# Substitutions in a nanobody against a deltaproteobacterial cytoplasmic protein

The nanobody covered a helix face, neighbouring strands and loops on its target, a cytoplasmic protein from unclassified Deltaproteobacteria. All structures and outcomes here were computed, not measured.

Target: MMDEQPDNLEFKIDRSNLYSEESFSDLKTGTIKRLTPVKADGSMDKSRKTIFVGHTSILTPNGPLPIQNNIPAKDLQQAIKKFPEVMQLAMDQLIEEVKRYQEQEQGRIQKADSGLIIPGR

Starting nanobody: QVQLQESGGGSVQAGGSLKLSCAASGRTRIPIYMGWFRQAPGQDREFVATIDVLGDADYADSVKGRFTISRDNAKNTGYLQMNSLKPEDTAVYYCAAEGRSPFYDFRLETYWGQGTQVTVSS

This is the structural model for those sequences.
Amino acid sequence: MMDEQPDNLEFKIDRSNLYSEESFSDLKTGTIKRLTPVKADGSMDKSRKTIFVGHTSILTPNGPLPIQNNIPAKDLQQAIKKFPEVMQLAMDQLIEEVKRYQEQEQGRIQKADSGLIIPGR
Amino acid sequence: QVQLQESGGGSVQAGGSLKLSCAASGRTRIPIYMGWFRQAPGQDREFVATIDVLGDADYADSVKGRFTISRDNAKNTGYLQMNSLKPEDTAVYYCAAEGRSPFYDFRLETYWGQGTQVTVSS
Repeated sequence: MMDEQPDNLEFKIDRSNLYSEESFSDLKTGTIKRLTPVKADGSMDKSRKTIFVGHTSILTPNGPLPIQNNIPAKDLQQAIKKFPEVMQLAMDQLIEEVKRYQEQEQGRIQKADSGLIIPGR
Repeated sequence: QVQLQESGGGSVQAGGSLKLSCAASGRTRIPIYMGWFRQAPGQDREFVATIDVLGDADYADSVKGRFTISRDNAKNTGYLQMNSLKPEDTAVYYCAAEGRSPFYDFRLETYWGQGTQVTVSS
């Protein structure tokens, strides 16, 4: 969708998609979040699966660039083991997305002689 | 949004082989999981195999040793090599992918292909 915002912009928490978050960090390389599904009263929701997410960032000339992705893991030990490859894949995808955006901006700059507005120039 | 296109289905004699392909397209990241399910007439959809983004695979007991799931992340394509096919493998085979939701952070959503028919004659 070109605009991913909710239709009514209400700040309602989705009671059917609630998670408890735990963060595990080495204070250097990155952070792994364990998202445990919970019911609206905070008790465990055994009908949904635990999610692991890796977070890191790299320094670029424009400042820190956050890198994050889901880690397909059953537990924290697996998430730690898979973290390096998952984060590398996420970085590669982000680089490819930036490259495609730059190619689109070059095409929009050439078309800017027609009066198009170019965000972020 | 992920769009899935299956190919490679068809008819084969028992003991034969087929290779299914599933190309994922659209403005999306590489799916965290890809998988195959099948449905015979009058039956519920049955799990066949799944593979994560790093290549770790799981199989239903009924296909272990005969089927091999794989994926090529550069092509955003999954494969199911089906060997030693049996008439019991006759079904519509559906590709599935689990990727990040466009609306929620890190929530995985399941996307389905349209299915491809596999028919194994005795």

Numbering runs sequentially along each chain, not by an antibody scheme. Substituted residues belong to the binder, and their contact partners to the target.

## Arg29Leu and Asp52Trp

Arg29 in CDR1 formed a salt bridge with target Glu97 and touched Gln93. Asp52 in CDR2 lay against Pro72 and paired with Lys82. Introducing leucine and tryptophan gave far looser predicted binding than the start, which was retained. The variant could not be placed reliably, perhaps because a bulky ring had replaced a small charged partner.

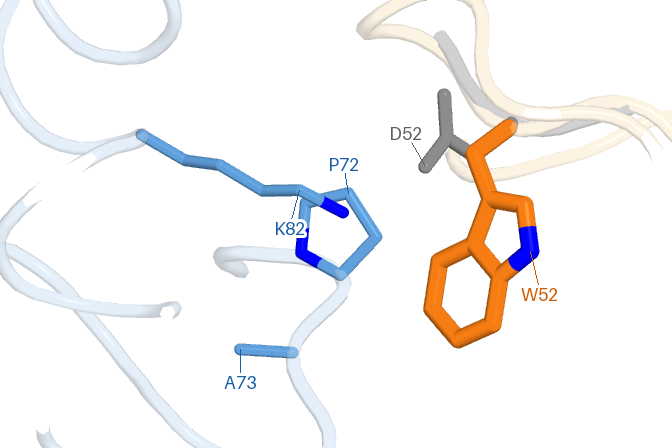
Asp52Trp overlaid on the earlier pose near Pro72 and Lys82, with the old side chain gray, the new orange and target residues blue. Dashes in these pictures mark polar contacts in a single prediction; the text goes by what most predictions agree on, which may be fewer bonds.

## Ile32Leu and Arg100Gln

Ile32 touched target Asn70 and Pro72, while Arg100 in CDR3 grazed Gln68, Asn69 and Asn70. The substitutions were predicted to tighten binding, making this the best design so far. Leu32 kept both contacts, Gln100 hydrogen-bonded to Asn69 and Asn70, and binder Tyr104 reached target Asp14 and Asn17. Either substitution may have improved the fit around Asn70.

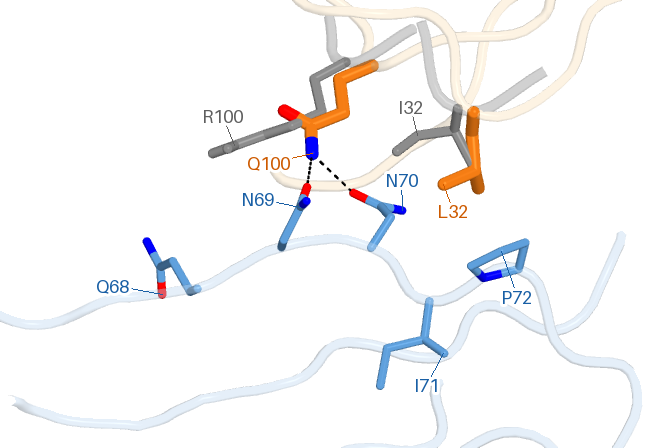
Ile32Leu and Arg100Gln along target Gln68 to Pro72.

## Arg27Thr, Ile30Val, Tyr33His and Asp56Gly

Arg27 had no stable partner, Ile30 touched target Gln93, Tyr33 lay against Pro72, and Asp56 paired with Lys82. With these substitutions, the modelled binder underperformed the best design so far. Val30 and His33 only brushed their partners, and Thr27 and Gly56 had none. New hydrogen bonds from binder Thr28 and Arg29 apparently could not offset thinner packing and a lost salt bridge.

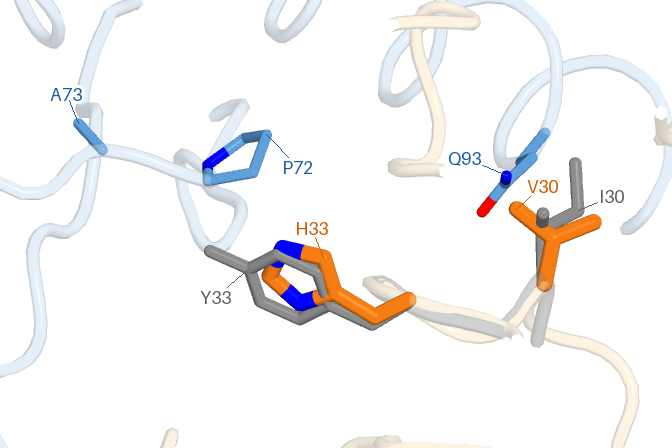
Tyr33His and Ile30Val near target Pro72 and Gln93.

## Tyr104Leu and Phe106Tyr

Tyr104 contacted target Asp14 and Asn17. Phe106 touched target Val53, Gln68 and Asn70, with a backbone hydrogen bond to the last. In this variant, predicted binding diminished. Leu104 disengaged, while Tyr106 gained Leu35 and a hydrogen bond to His55 but left Asn70. Binder Arg107 also lost its bond to target Asn17, so the losses probably outweighed the gains.

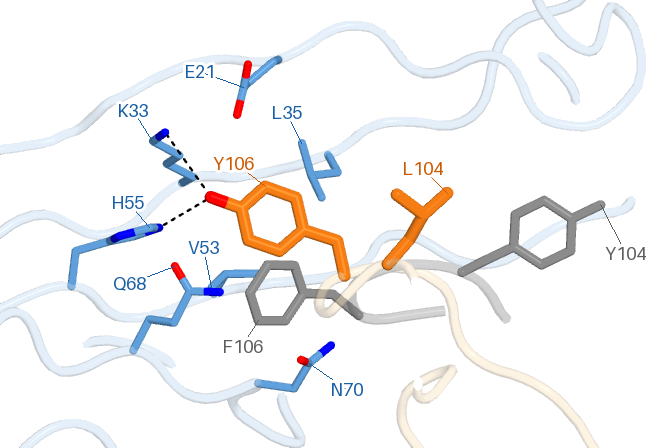
Phe106Tyr and Tyr104Leu with target Leu35, Val53, His55 and Asn70.

## Gln100Pro, Pro102Ser, Phe103Lys and Phe106Pro

Gln100 bonded to target Asn69 and Asn70, Phe106 lay across the strands, and Pro102 and Phe103 lacked stable partners. Introducing all four substitutions gave tighter predicted binding, and they were carried forward. Pro100 touched Asn70, Ser102 stayed free, and Lys103 made glancing contacts. Pro106 met target Leu35 and Val53 and kept the backbone bond. Binder Arg107 gained target Tyr19, while binder Tyr104 lost its partners. The prolines may have stiffened CDR3 in a suitable shape, though neither was tested alone.

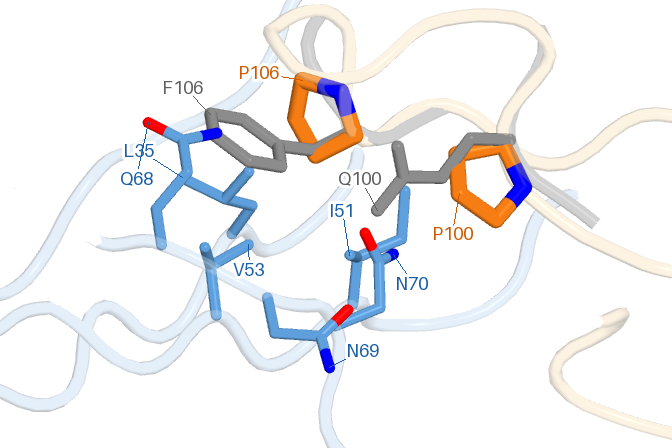
Phe106Pro and Gln100Pro near target Leu35, Val53 and Asn70.

## Glu98Gln and Pro106Thr

Glu98 formed a salt bridge with target Lys49, and Pro106 touched target Leu35 and Val53. This pair was expected to leave the binder holding less tightly. Gln98 lost Lys49, Thr106 lost Leu35, and binder Arg107 exchanged target Tyr19 for Asp14. The backbone bond survived, suggesting a cost from the missing charge or proline ring.

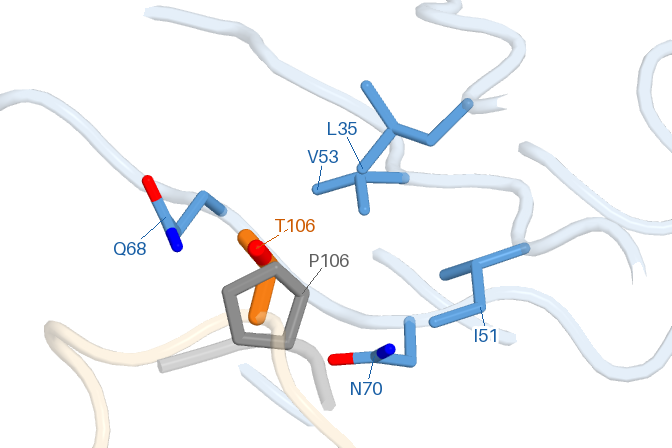
Pro106Thr beside target Leu35, Val53 and Asn70.

## Leu54Lys and Asp56Gly

Leu54 rested on target Lys82, Glu85 and Val86 in the helix, and Asp56 paired with Lys82. With lysine and glycine in place, the binder fell far behind the best design so far in prediction. No reliable pose emerged. Adding positive charge near Lys82 while removing an acid plausibly made this patch repulsive.

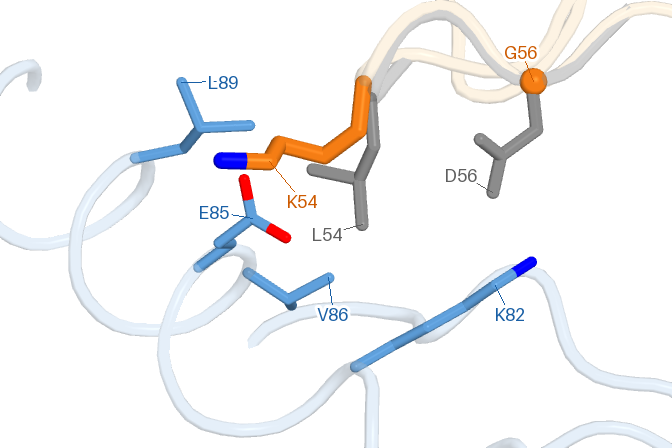
Leu54Lys and Asp56Gly overlaid on the earlier pose near target Lys82, Glu85 and Val86.

## Ile30Thr and Pro100Gln

Ile30 grazed target Gln93, and Pro100 touched Asn70. In this variant, predicted binding was roughly preserved, and neither substitution was kept. Thr30 remained peripheral, while Gln100 added a hydrogen bond to Asn70. That bond may have balanced the loss of proline's rigidity.

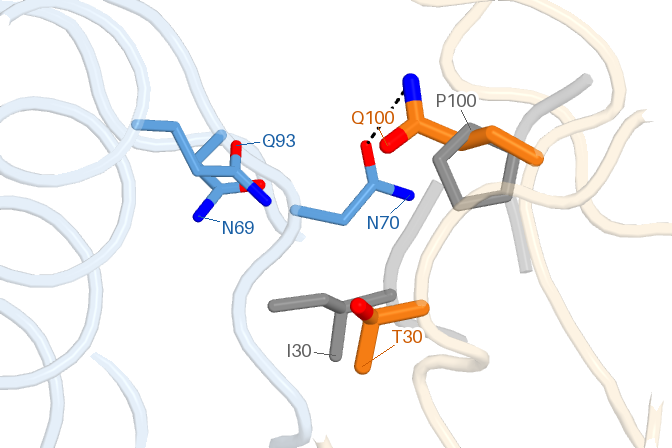
Pro100Gln and Ile30Thr near target Asn70 and Gln93.

## Tyr33Leu and Leu54Met

Tyr33 lay against target Pro72, and Leu54 against the helix. Introducing leucine and methionine gave far looser computed binding. Leu33 lost Pro72, and Met54 retained only Glu85. Aromatic rings stack well on proline, so losing that ring, the helix packing or both could explain the drop.

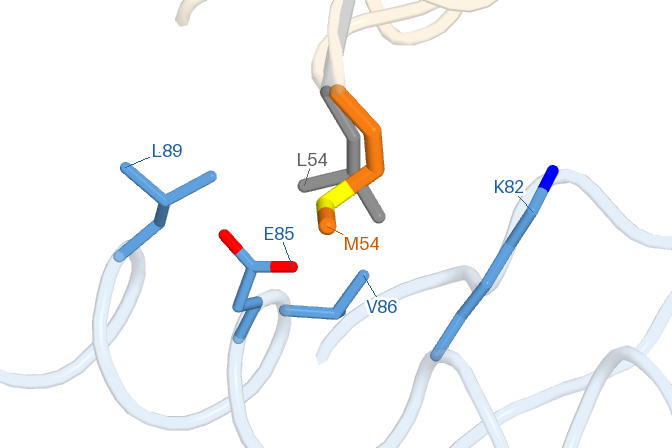
Leu54Met beside target Lys82, Glu85 and Val86.

## Arg29Gly and Tyr33Lys

Arg29 paired with target Glu97, and Tyr33 covered Pro72. These substitutions were predicted to leave binding much weaker. Neither new residue held a stable contact. Lysine probably replaced the flat ring poorly, and glycine may have loosened CDR1.

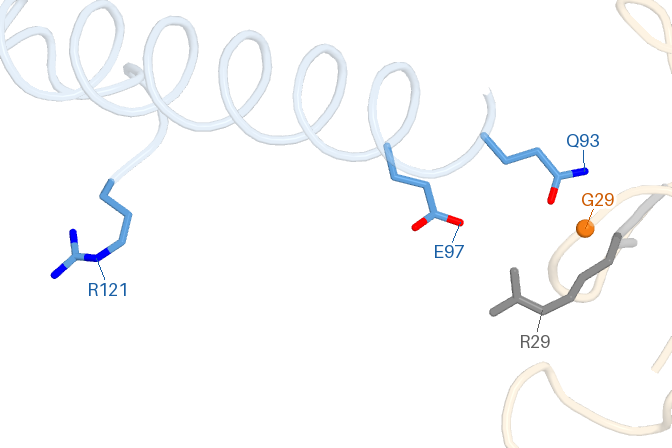
Arg29Gly with target Gln93, Glu97 and Arg121.

## Asp56Thr, Glu98Met, Arg107Ala and Leu108Tyr

Asp56 and Glu98 paired with target Lys82 and Lys49, Arg107 touched Asn17 and Tyr19, and Leu108 brushed Ile51 and Asn70. With all four replaced, the modelled binder greatly underperformed the best design so far. Its placement was uncertain, but removing charged anchors from both CDR2 and CDR3 was a likely cause.

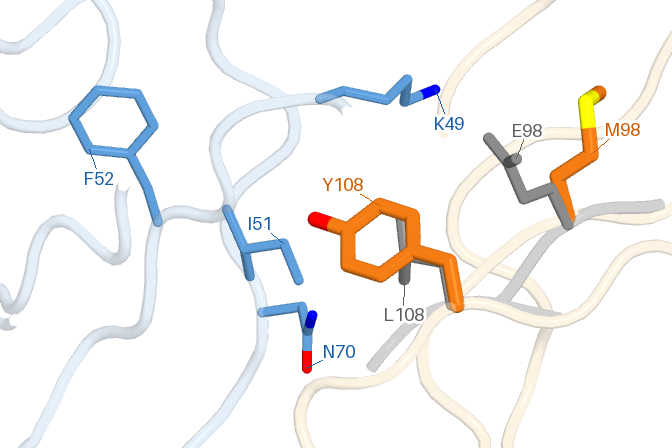
Leu108Tyr and Glu98Met overlaid on the earlier pose near target Lys49 and Ile51.

## Arg29Leu and Gly99Ile

Arg29 paired with target Glu97, while Gly99 had no lasting partner. In this variant, predicted binding was enhanced, and it became the best design so far. Neither new side chain engaged the target steadily. Binder Val53 gained target Pro72, and binder Pro106 lost target Leu35. These contacts did not readily explain the gain. Tolerance of Leu29 here suggested that Asp52Trp had caused the earlier drop, although the backgrounds differed.

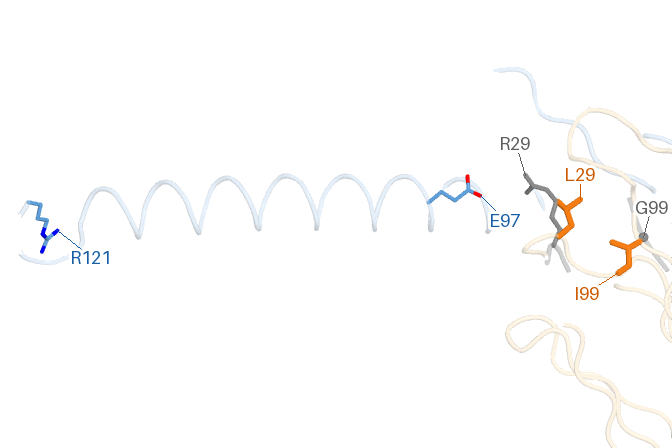
Arg29Leu and Gly99Ile with target Glu97 and Arg121.

## Leu54Gln, Glu98Asp, Tyr104Asn and Arg107Ile

Leu54 sat on the helix, Glu98 paired with target Lys49, Tyr104 grazed Gln68, and Arg107 held Asn17 and Tyr19. Introducing these substitutions gave far looser predicted binding, without a dependable pose. A polar group on the helix, a shorter acid and the loss of arginine's hydrogen bond could each have contributed.

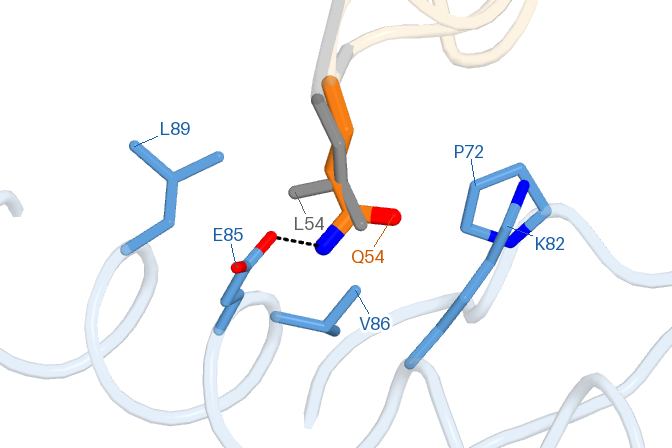
Leu54Gln near target Lys82, Glu85 and Val86.

## Pro106Ile and Leu108Trp

Pro106 touched target Val53 and made the backbone bond to Asn70, while Leu108 skimmed Ile51 and Asn70. The pair was expected to leave the binder holding far less tightly. Ile106 touched target Leu35 and Val53, and Trp108 lay on Lys49 and Ile51. However, the backbone bond vanished, and binder Val53, Pro100 and Arg107 lost packing. The extra bulk may have pushed the binder out of register.

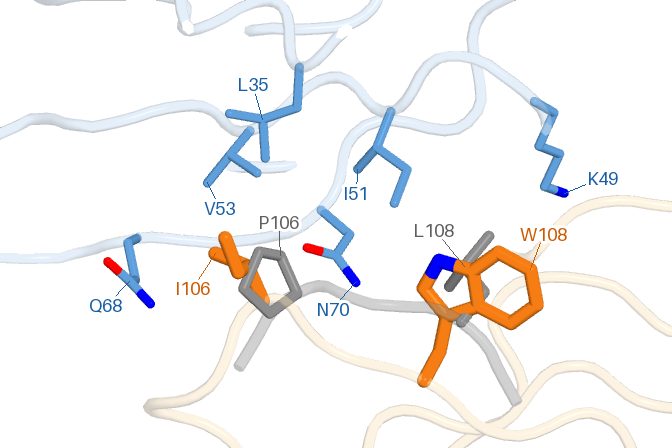
Pro106Ile and Leu108Trp near target Lys49, Ile51, Val53 and Asn70.

## Ile30Tyr, Leu54Thr, Glu98Asp and Pro100His

Ile30 brushed target Gln93, Leu54 covered the helix, Glu98 paired with Lys49, and Pro100 touched Asn70. With these replaced, the modelled binder trailed the best design so far. Tyr30 reached Leu89 and His100 hydrogen-bonded to Asn70, but Thr54 lost Val86 and Asp98 lost Lys49. Both shorter side chains seemed to lack the necessary reach.

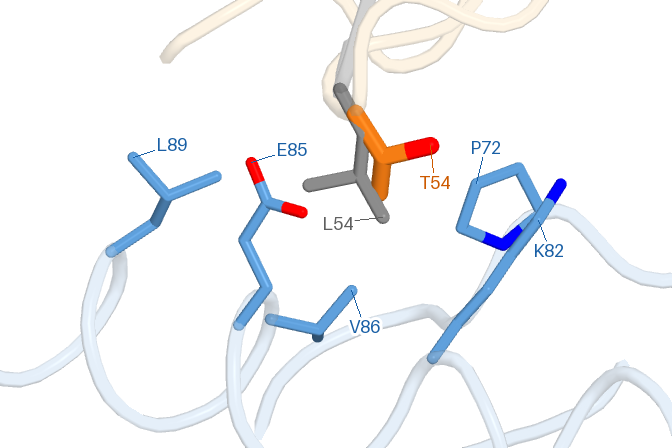
Leu54Thr beside target Lys82, Glu85 and Val86.

## Pro100Ile and Tyr104Arg

Pro100 rested on target Asn70, and Tyr104 grazed Gln68. In this variant, computed binding diminished. Ile100 still touched Asn70, while Arg104 found no stable partner. Such small contact changes left the decline unexplained.

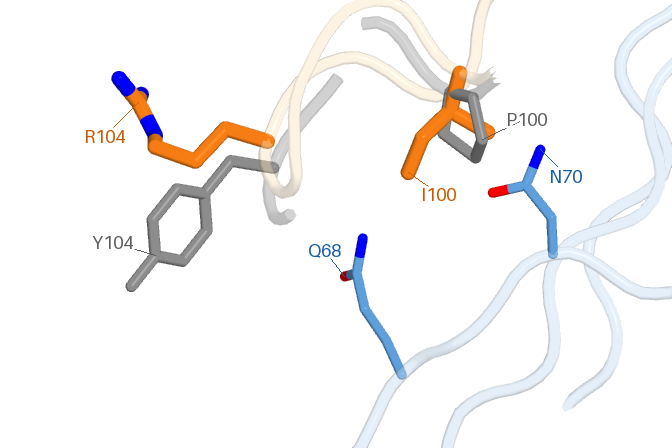
Pro100Ile and Tyr104Arg near target Gln68 and Asn70.

## Leu32Thr, Val53Met, Leu54Met and Pro106Asn

Leu32 touched target Asn70 and Pro72, and binder Val53 bridged Pro72 and Leu89. Leu54 lay on the helix, and Pro106 on target Val53. Introducing the four substitutions gave much looser predicted binding. Thr32 lost Asn70, Met53 lost Leu89, and binder Arg107 left target Tyr19. Met54 kept its helix contacts, and Asn106 added a hydrogen bond to Gln68. New polar bonds apparently could not replace close packing.

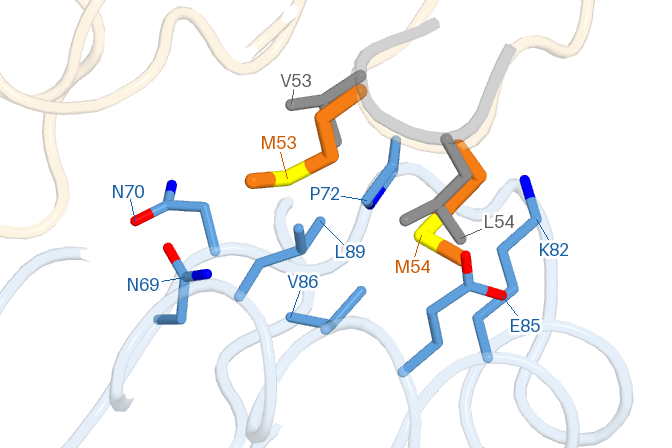
Leu54Met and Val53Met near target Pro72, Val86 and Leu89.

## The resulting design

The best design overall came from the Arg29Leu and Gly99Ile variant and was predicted to bind far better than the start. Relative to the start, it also carried Ile32Leu, Arg100Pro, Pro102Ser, Phe103Lys and Phe106Pro.

Final nanobody: QVQLQESGGGSVQAGGSLKLSCAASGRTLIPLYMGWFRQAPGQDREFVATIDVLGDADYADSVKGRFTISRDNAKNTGYLQMNSLKPEDTAVYYCAAEIPSSKYDPRLETYWGQGTQVTVSS

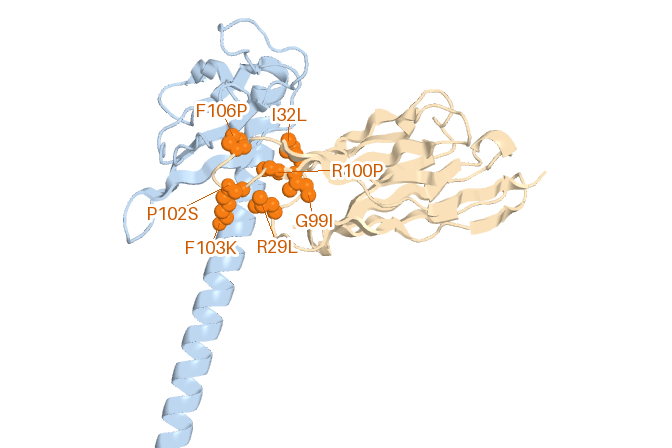
The final complex, with the target pale blue, the binder pale orange and side chains that differ from the start as orange spheres.

Because substitutions came in groups, individual preferences remained inferences. The predictions favored surrounding target Pro72 with binder Leu32, aromatic Tyr33 and compact Val53, and placing hydrophobic Leu54 on the helix. They favored acids opposite the target's lysines: Asp52 and Asp56 for Lys82, and the longer Glu98 for Lys49.

In CDR3, they favored proline or glutamine at 100, Pro106 with its backbone bond to target Asn70, and Arg107 against target Asn17 and Tyr19. They disfavored variants that removed the acids, replaced Tyr33 or Leu54, or enlarged positions 106 and 108, even when new contacts formed.